# Substitutions in a minibinder against a grass phosphoglycerate mutase

The target was a 2,3-diphosphoglycerate-dependent phosphoglycerate mutase from the grass family, possibly just one domain of the enzyme. Its site consisted of two largely hydrophobic β-strands and the surrounding helices and loops.

Target sequence: MSPPPASSQAENLAEVVVVRHGETSWNASRVIQGQMDPEPNETGRKQAVMVARRLSKEAKPAAVYSSDLKRAAETAQTIATACDVSNLVLDPALRERHMGDLHGVKFDDAFRIKPKAYKAFSSDDRNQEIPGGGESRNQLSERCVSYLNAIAVKHKAAAAAAEK

Starting 66-residue minibinder: MPQIVFVVELSDFRPAAASLVDPSDASPIAQAAYAAARELRRRGPRSLLQRFRRGELVERYADLPR

Computed backbone of the complex, before any changes:
């Protein structure tokens, strides 16, 4: 495999790990969470400990980034504590899609209970917002990509400074 | 090699077609995070983490008990 151009090699050396938040009772009952804020349940806290132990046996992460919602933030704190990482950043830009009127609805019943919101959710129009303040797929993508690009810039700058 | 960890609710990270006409416009870290998140979502809720080094999924994560 050919090496990439020199300007991208520093980012080619970065390793990215994506971690699923610990389970909540809403996951267990298949209820749409979106930006509602349930905490991890007992299973979810055990999952977080197991992931954190796995990562703590490796090289220390340079940073942990997370959604600020409790289920992600608590999982991220467990990882940061176990890995002795002080650079833990919580940011709403990484949140799950705001699901509007679908929040709190069991996924299997959403078509029947909230048909207008479900239709919007399932639309092929990526600009279609979900009624009740919900986000379109484009709104979600735009804020996530913008934040991830800002993170990339931060770590490029930190790498350059460390070389001195 | 620096390791960056993201903890997420596995939202759809796909860039909008209109905002990212050329995939190379997304930073390598953003592209890696999307690839890893997409694979985690595809594998289902028993898969708890996924690694990505540029150009490859470098470790497919084993399932953890629920």
């Amino acid at each position: 495999m050919s090496p990439p151009p020199a300007s991208s090699q520093a980012e080619n050396l970065a390793e990215v790990v994506v971690v699923r938040h610990g389970e909540t009772s809403w996951n267990a009952s298949r209820v749409i969470q979106g930006q509602m804020d349930p905490e991890p349940n007992e299973t979810g806290r055990k999952q977080a400990v197991m992931v954190a132990r796995r990562l703590s046996k490796e090289a220390k992460p340079a940073a942990v980034y997370s959604s600020d919602l409790k289920r992600a933030a608590e999982t991220a704190q467990t990882i940061a504590t176990a890995c002795d990482v002080s650079n833990l950043v919580l940011d709403p830009a990484l949140r799950e899609r705001h699901m509007g009127d679908l929040h709190g609805v069991k996924f299997d019943d959403a078509f029947r209970i909230k048909p207008k919101a479900y239709k919007a959710f399932s639309s092929d129009d990526r600009n279609q917002e979900i009624p009740g303040g919900g986000e379109s797929r484009n709104q979600l993508s735009e804020r996530c990509v913008s934040y991830l690009n800002a993170i990339a810039v931060k770590h490029k700058a930190a790498a350059a400074a460390a070389e001195k | 090699m620096p390791q960056i960890v993201f903890v997420v609710e596995l939202s759809d990270f796909r860039p909008a077609a209109a905002s990212l006409v050329d995939p190379s416009d997304a930073s390598p870290i953003a592209q890696a995070a999307y690839a890893a998140a997409r694979e985690l979502r595809r594998r289902g809720p028993r898969s708890l983490l996924q690694r990505f080094r540029r150009g490859e999924l470098v470790e497919r994560y084993a399932d953890l008990p629920r």

The binder's first strand paired with target E15–H21 on one side and target A62–S67 on the other. Its second strand ran along target V16–R20, and its helix lay against target V16, V18 and L148. All structures and changes in binding were computed, and none was confirmed by measurement.

## Round 1: L40K and R51Q

When L40K and R51Q were modeled, the complex was destabilized. Binder L40 had rested on target V18 and V19, while R51 formed salt bridges with target E15 and E58. The variant could not be placed reliably. Either a charge beside the valines or the loss of ion pairing could have been responsible. The starting sequence remained the working design.

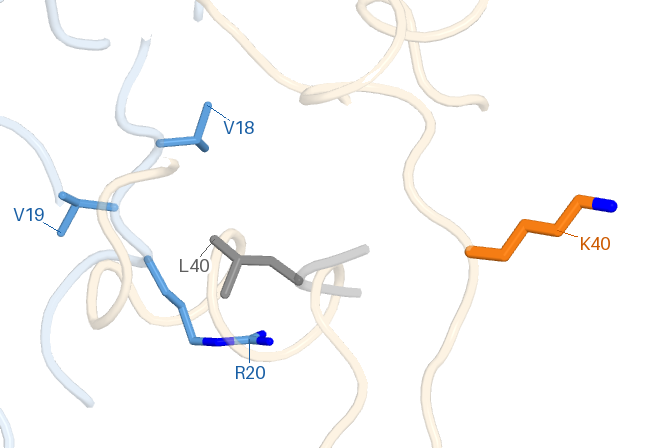
L40K is overlaid on the earlier pose, with the old side chain gray, the new one orange, and target V18, V19 and R20 blue. The close-ups each come from a single predicted structure, whose polar contacts are dashed; some don't hold up in repeat predictions, and the text doesn't count them.

## Round 2: P65I

P65I left an equally good binder in the prediction and was set aside. Neither proline nor isoleucine made a lasting contact from this loop near the binder's C-terminus.

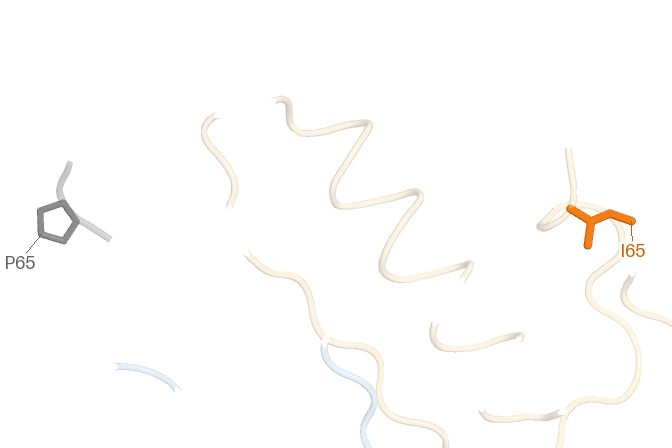
P65I is shown with the old binder laid onto the new pose and no target residue near enough to draw.

## Round 3: F52L and R54W

With F52L and R54W, predicted affinity held steady. Binder position 52 retained its backbone pairing with target V16. In the following loop, tryptophan traded arginine's hydrogen bond to target N12 for packing against target L13, perhaps an even exchange. Neither substitution was kept.

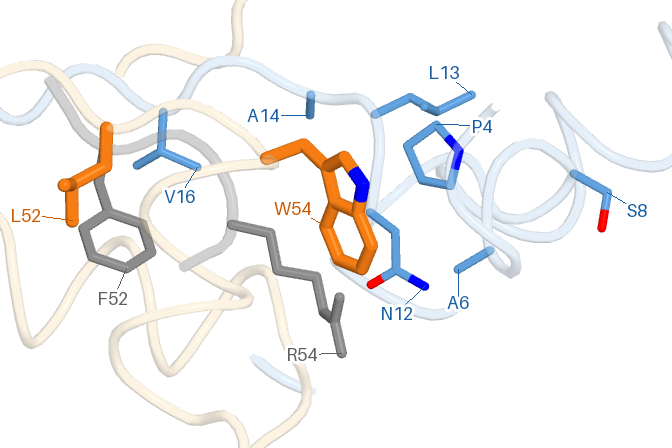
F52L and R54W appear with target residues including N12, L13 and V16.

## Round 4: L10K and R51G

Predicted binding worsened with L10K and R51G, and both were dropped. No dependable pose emerged. Binder L10 had leaned on target R20, which might repel a lysine, while glycine removed the side chain that paired with target E15 and E58 and may have loosened the second strand.

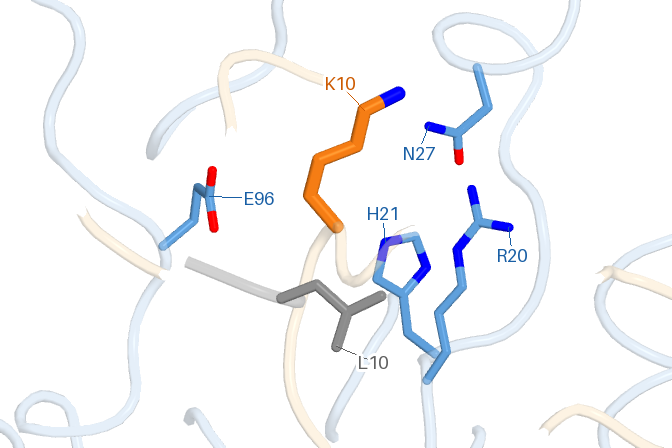
L10K is shown with target R20, H21, N27 and E96.

## Round 5: L40M

Modeling L40M stabilized the complex, and this variant became the working design. From the binder's helix, leucine had packed against target V18 and V19 and made a backbone hydrogen bond to target R20. Methionine, also nonpolar but more flexible, only grazed that arginine, so the contacts did not explain the gain.

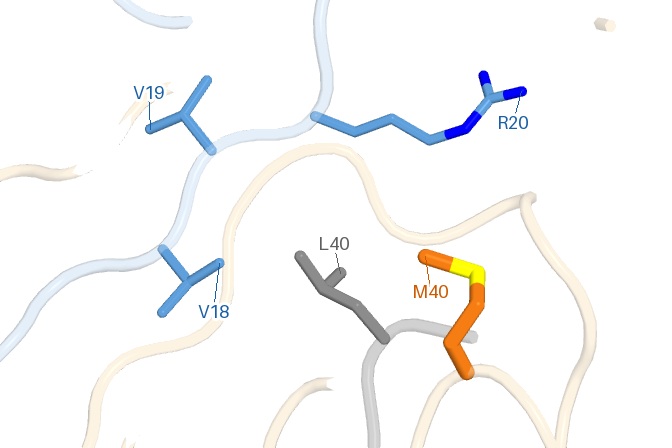
L40M is shown beside target V18, V19 and R20.

## Round 6: F52Y

F52Y gave a binder predicted to be just as good, and it was not retained. Tyrosine preserved the backbone pairing with target V16 but lost phenylalanine's contact with target V18, apparently at little cost.

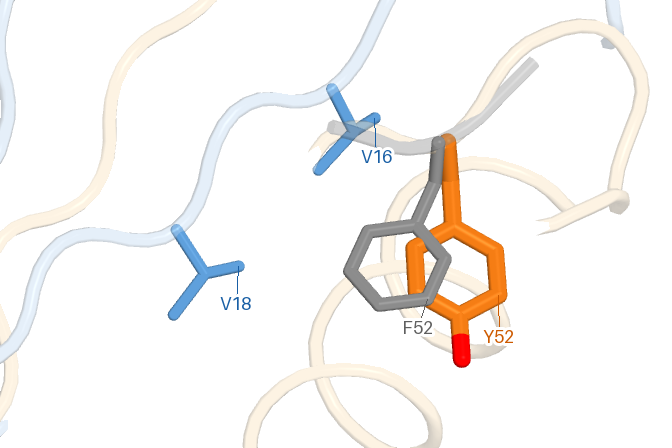
F52Y appears with target V16 and V18.

## Round 7: R14E and E56R

After R14E and E56R, computed affinity stayed about level. Binder R14 had lacked a stable partner, whereas glutamate formed salt bridges with target R97 and R137 and touched target F121. Binder position 56, in the third strand, had no persistent contact either way. Despite the new ion pairs, the working design was unchanged.

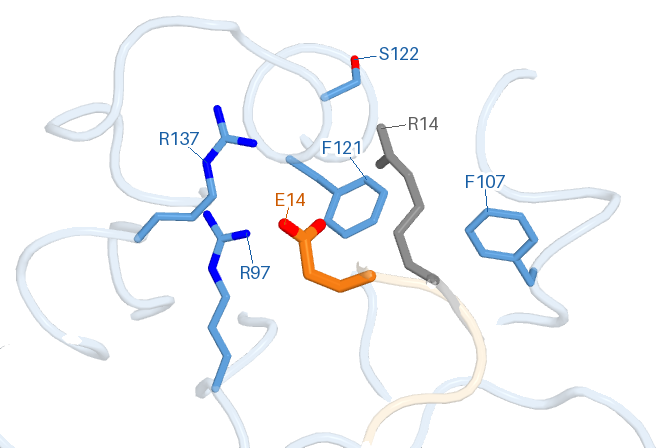
R14E is shown with target residues including R97, F121 and R137.

## Round 8: E9D and L48F

Binding was predicted to worsen with E9D and L48F, so neither was kept. The shorter aspartate lost binder E9's hydrogen bonds to target S67 and the backbone of target E96, and nearby binder V7 lost its backbone bonds to target S66 and S67. Phenylalanine exchanged leucine's packing against target V51 for contact with target R20. Either change could have done the damage.

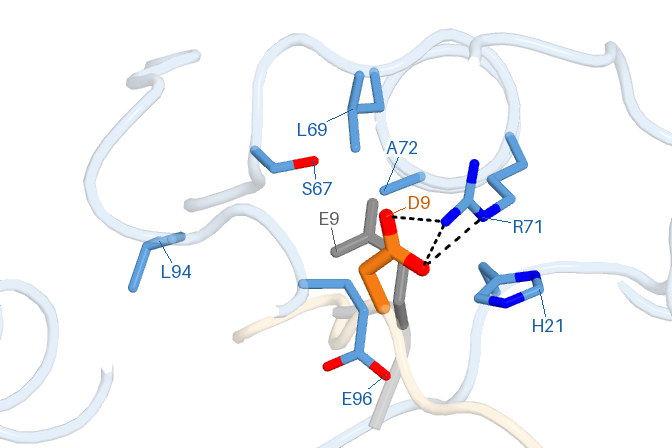
E9D appears among target residues including H21, S67, R71 and E96.

## Round 9: R14L and R51S

The modeled complex was less stable with R14L and R51S, which were discarded. Neither residue at binder position 14 held a contact. Serine hydrogen-bonded to target E15 but could not reproduce arginine's salt bridges to target E15 and E58 or its packing against target V17. That made R51S the likelier cause, though it was not tested alone.

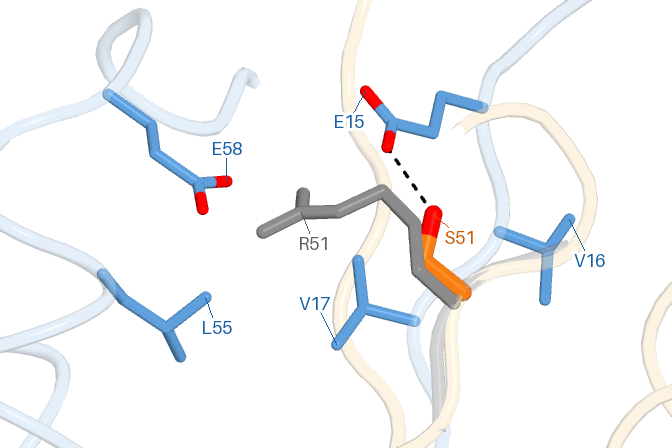
R51S is shown with target residues including E15, V17 and E58.

## Round 10: V7Y and D12L

V7Y and D12L left a far weaker predicted binder and were rejected. No reliable pose was found. Binder V7, in the first strand, had fitted among target V19, A72, T75 and A76, probably too tight a space for tyrosine. Leucine, meanwhile, could not replace binder D12's salt bridge to target R20 or its hydrogen bonds to target H21, N27 and Q33.

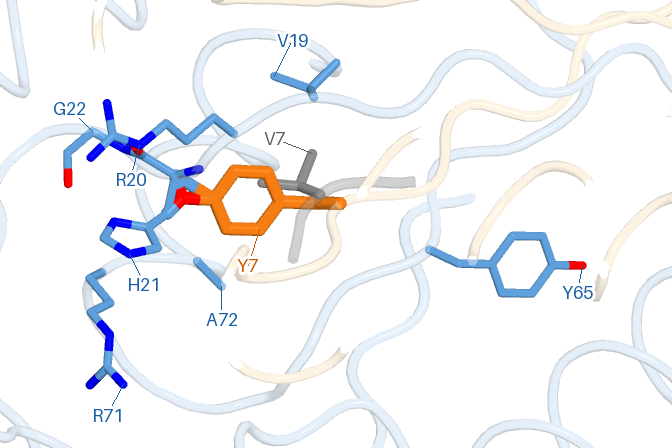
V7Y appears with target residues including V19, H21, Y65 and A72.

## Round 11: V7S and Y61Q

With V7S and Y61Q, expected affinity fell sharply, and the pair was dropped. The binder's placement was again uncertain. Serine presumably left valine's largely nonpolar pocket underfilled, while glutamine removed the ring that had lain against target R54.

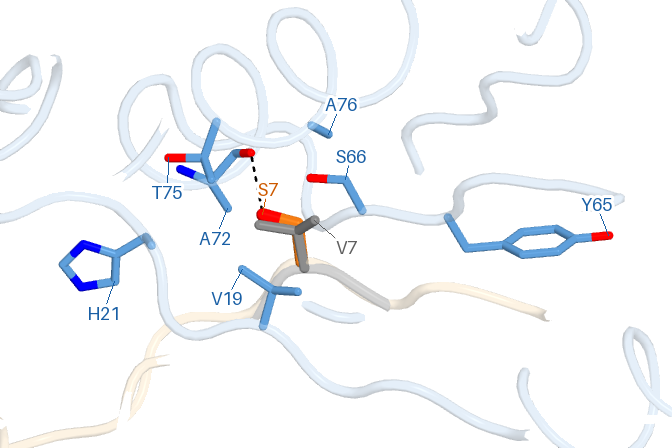
V7S is shown with target residues including V19, A72, T75 and A76.

## Round 12: Y61F

Computed binding worsened with Y61F, so tyrosine stayed. From the binder's third strand, phenylalanine still met target R54 and also reached target M50 and V51. The hydroxyl seemed to matter, but the contacts did not show why.

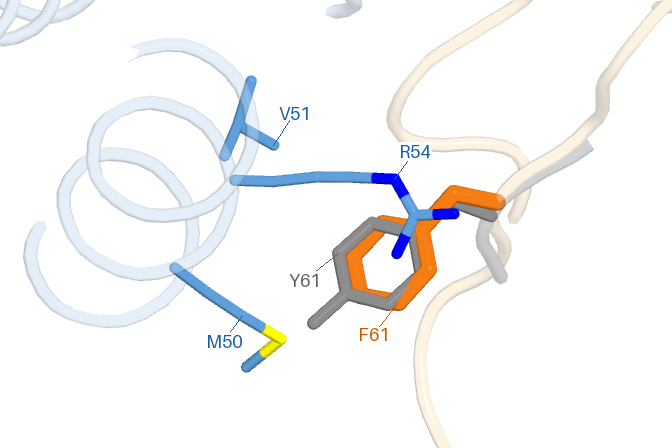
Y61F appears beside target M50, V51 and R54.

## Round 13: S11R

When S11R was modeled, the complex was strongly destabilized, and serine was retained. The backbone of this binder loop residue had hydrogen-bonded to target E96. Arginine might have seemed a natural partner for that glutamate, yet it yielded no trustworthy pose. Perhaps the loop could not accommodate its bulk.

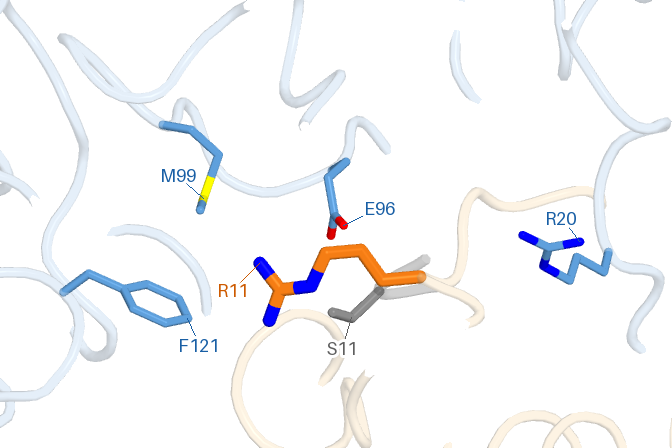
S11R is shown with target R20, E96, M99 and F121.

## Round 14: A30Q

A30Q left predicted binding about as strong and was not adopted. On the binder's helix, alanine had touched target L148. Glutamine instead hydrogen-bonded to target N149 and lay against target A152, while binder A36 lost contact with target V18. The gains and losses may have canceled.

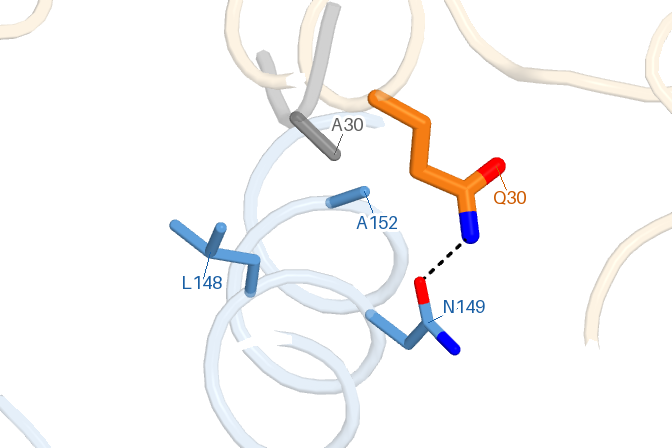
A30Q appears with target L148, N149 and A152.

## Round 15: R14E and Q50F

Through R14E and Q50F, predicted affinity rose, and both joined L40M in the working design. Unlike arginine, binder E14 again paired with target R97 and R137 and touched target F121. Binder position 50 simply kept its backbone pairing with target V18.

Phenylalanine suits β-strands and may have steadied this one. R14E had brought no gain alongside E56R, which hinted at a role for Q50F, but neither was tested alone.

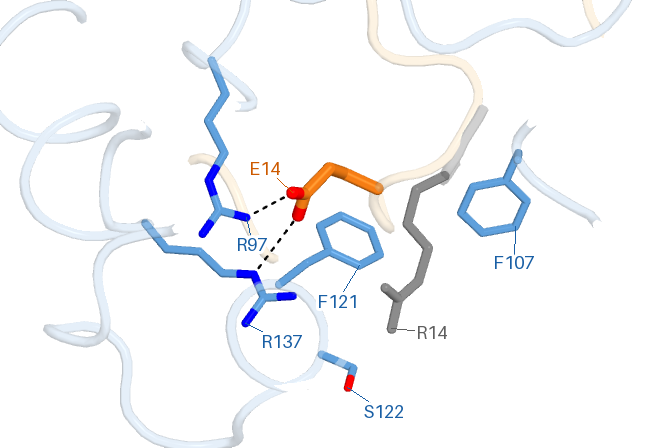
R14E is shown with target R97, F107, F121, S122 and R137.

## Round 16: V7N and E59R

Modeled binding became much worse with V7N and E59R, and neither was kept. Asparagine hydrogen-bonded to the backbone of target H21 and A72, but lost valine's packing against target T75 and A76 and its pairing with target S67. At binder position 59, a salt bridge to target R54 gave way to adjacent positive charges. Both changes plausibly hurt.

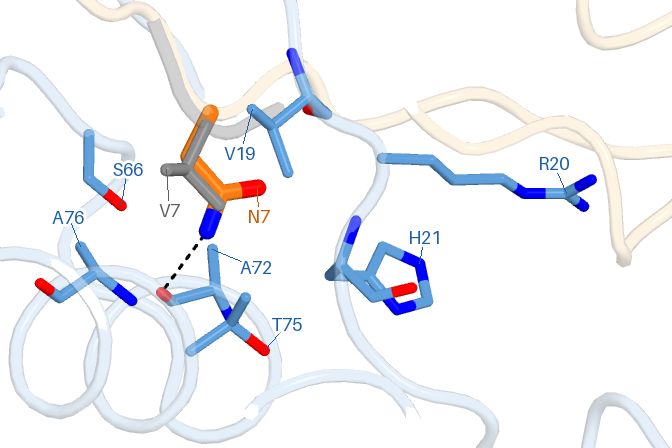
V7N appears among target residues including H21, A72, T75 and A76.

## Round 17: Q3H and F52K

Q3H and F52K greatly destabilized the modeled complex and were discarded. Both positions kept their hydrogen bonds, though histidine shifted from target V17 toward target E15 and A59, and binder V5 lost contact with target L55. These modest changes hardly explained so large a drop. One possibility was that lysine's charge sat poorly near target V16, where uncharged leucine and tyrosine had been tolerated.

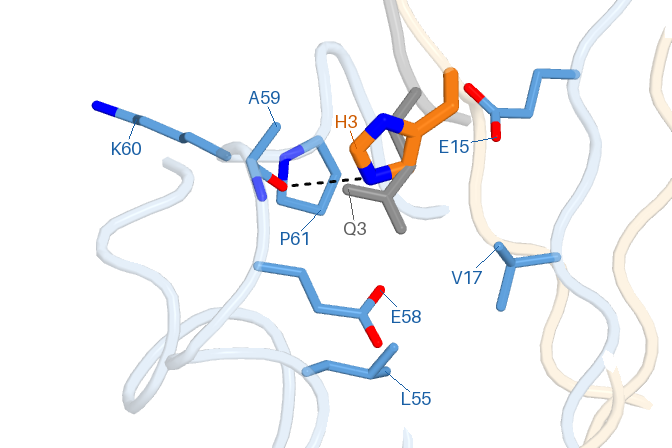
Q3H is shown with target residues including E15, V17, A59 and P61.

## Round 18: A32L and A33M

A32L and A33M produced a stronger predicted binder, and both entered the working design. On the helix, leucine maintained alanine's contact with target V16, while methionine packed against target V18 and L148, which binder A33 had only brushed. Fuller coverage of this hydrophobic patch probably helped, although the credit could not be divided. The gain came even as binder E14 lost its salt bridge to target R137.

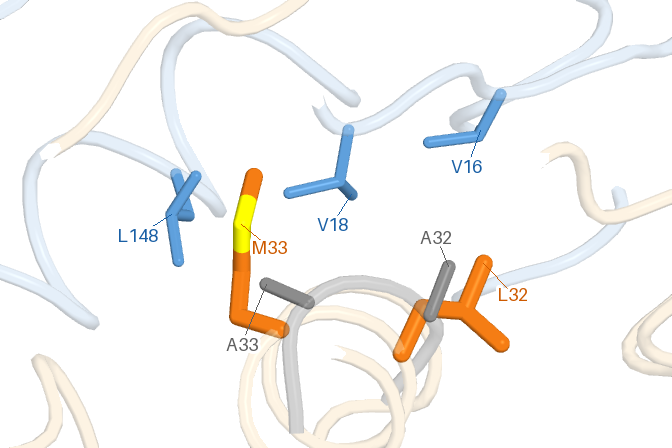
A32L and A33M appear with target V16, V18 and L148.

## The final design: R14E, A32L, A33M, L40M and Q50F

The design from round 18 was the best overall, with a confidently modeled interface and far better predicted binding than the start.

Final sequence: MPQIVFVVELSDFEPAAASLVDPSDASPIAQLMYAAAREMRRRGPRSLLFRFRRGELVERYADLPR

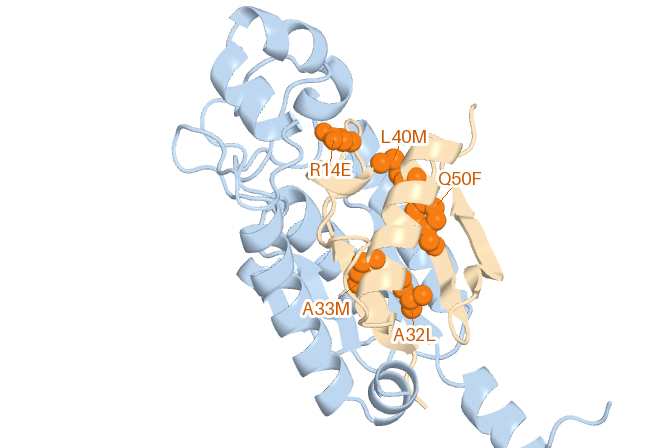
The whole final complex shows the target in pale blue, the binder in pale orange and the substituted side chains as orange spheres.

## What the target wanted from a binder

The predictions favored an interface built on backbone pairing by binder residues 2–8 and 48–52, with larger nonpolar helix residues, L32 and M33, covering target V16, V18 and L148. Single substitutions supported methionine over leucine at binder position 40, serine over arginine at 11, and tyrosine over phenylalanine at 61.

Paired substitutions gave less certain guidance. They favored a compact valine at binder position 7, a glutamate long enough to reach target S67 at 9, and E14 together with F50. They also pointed to complementary charges: binder R51 against target E15, binder E59 against target R54, and possibly binder D12 against target R20.

The changes to avoid, on these predictions, were bulky or polar residues at binder position 7, arginine at 11 and loss of R51. Every variant that put lysine in place of a hydrophobic residue, at binder position 10, 40 or 52, also fared worse.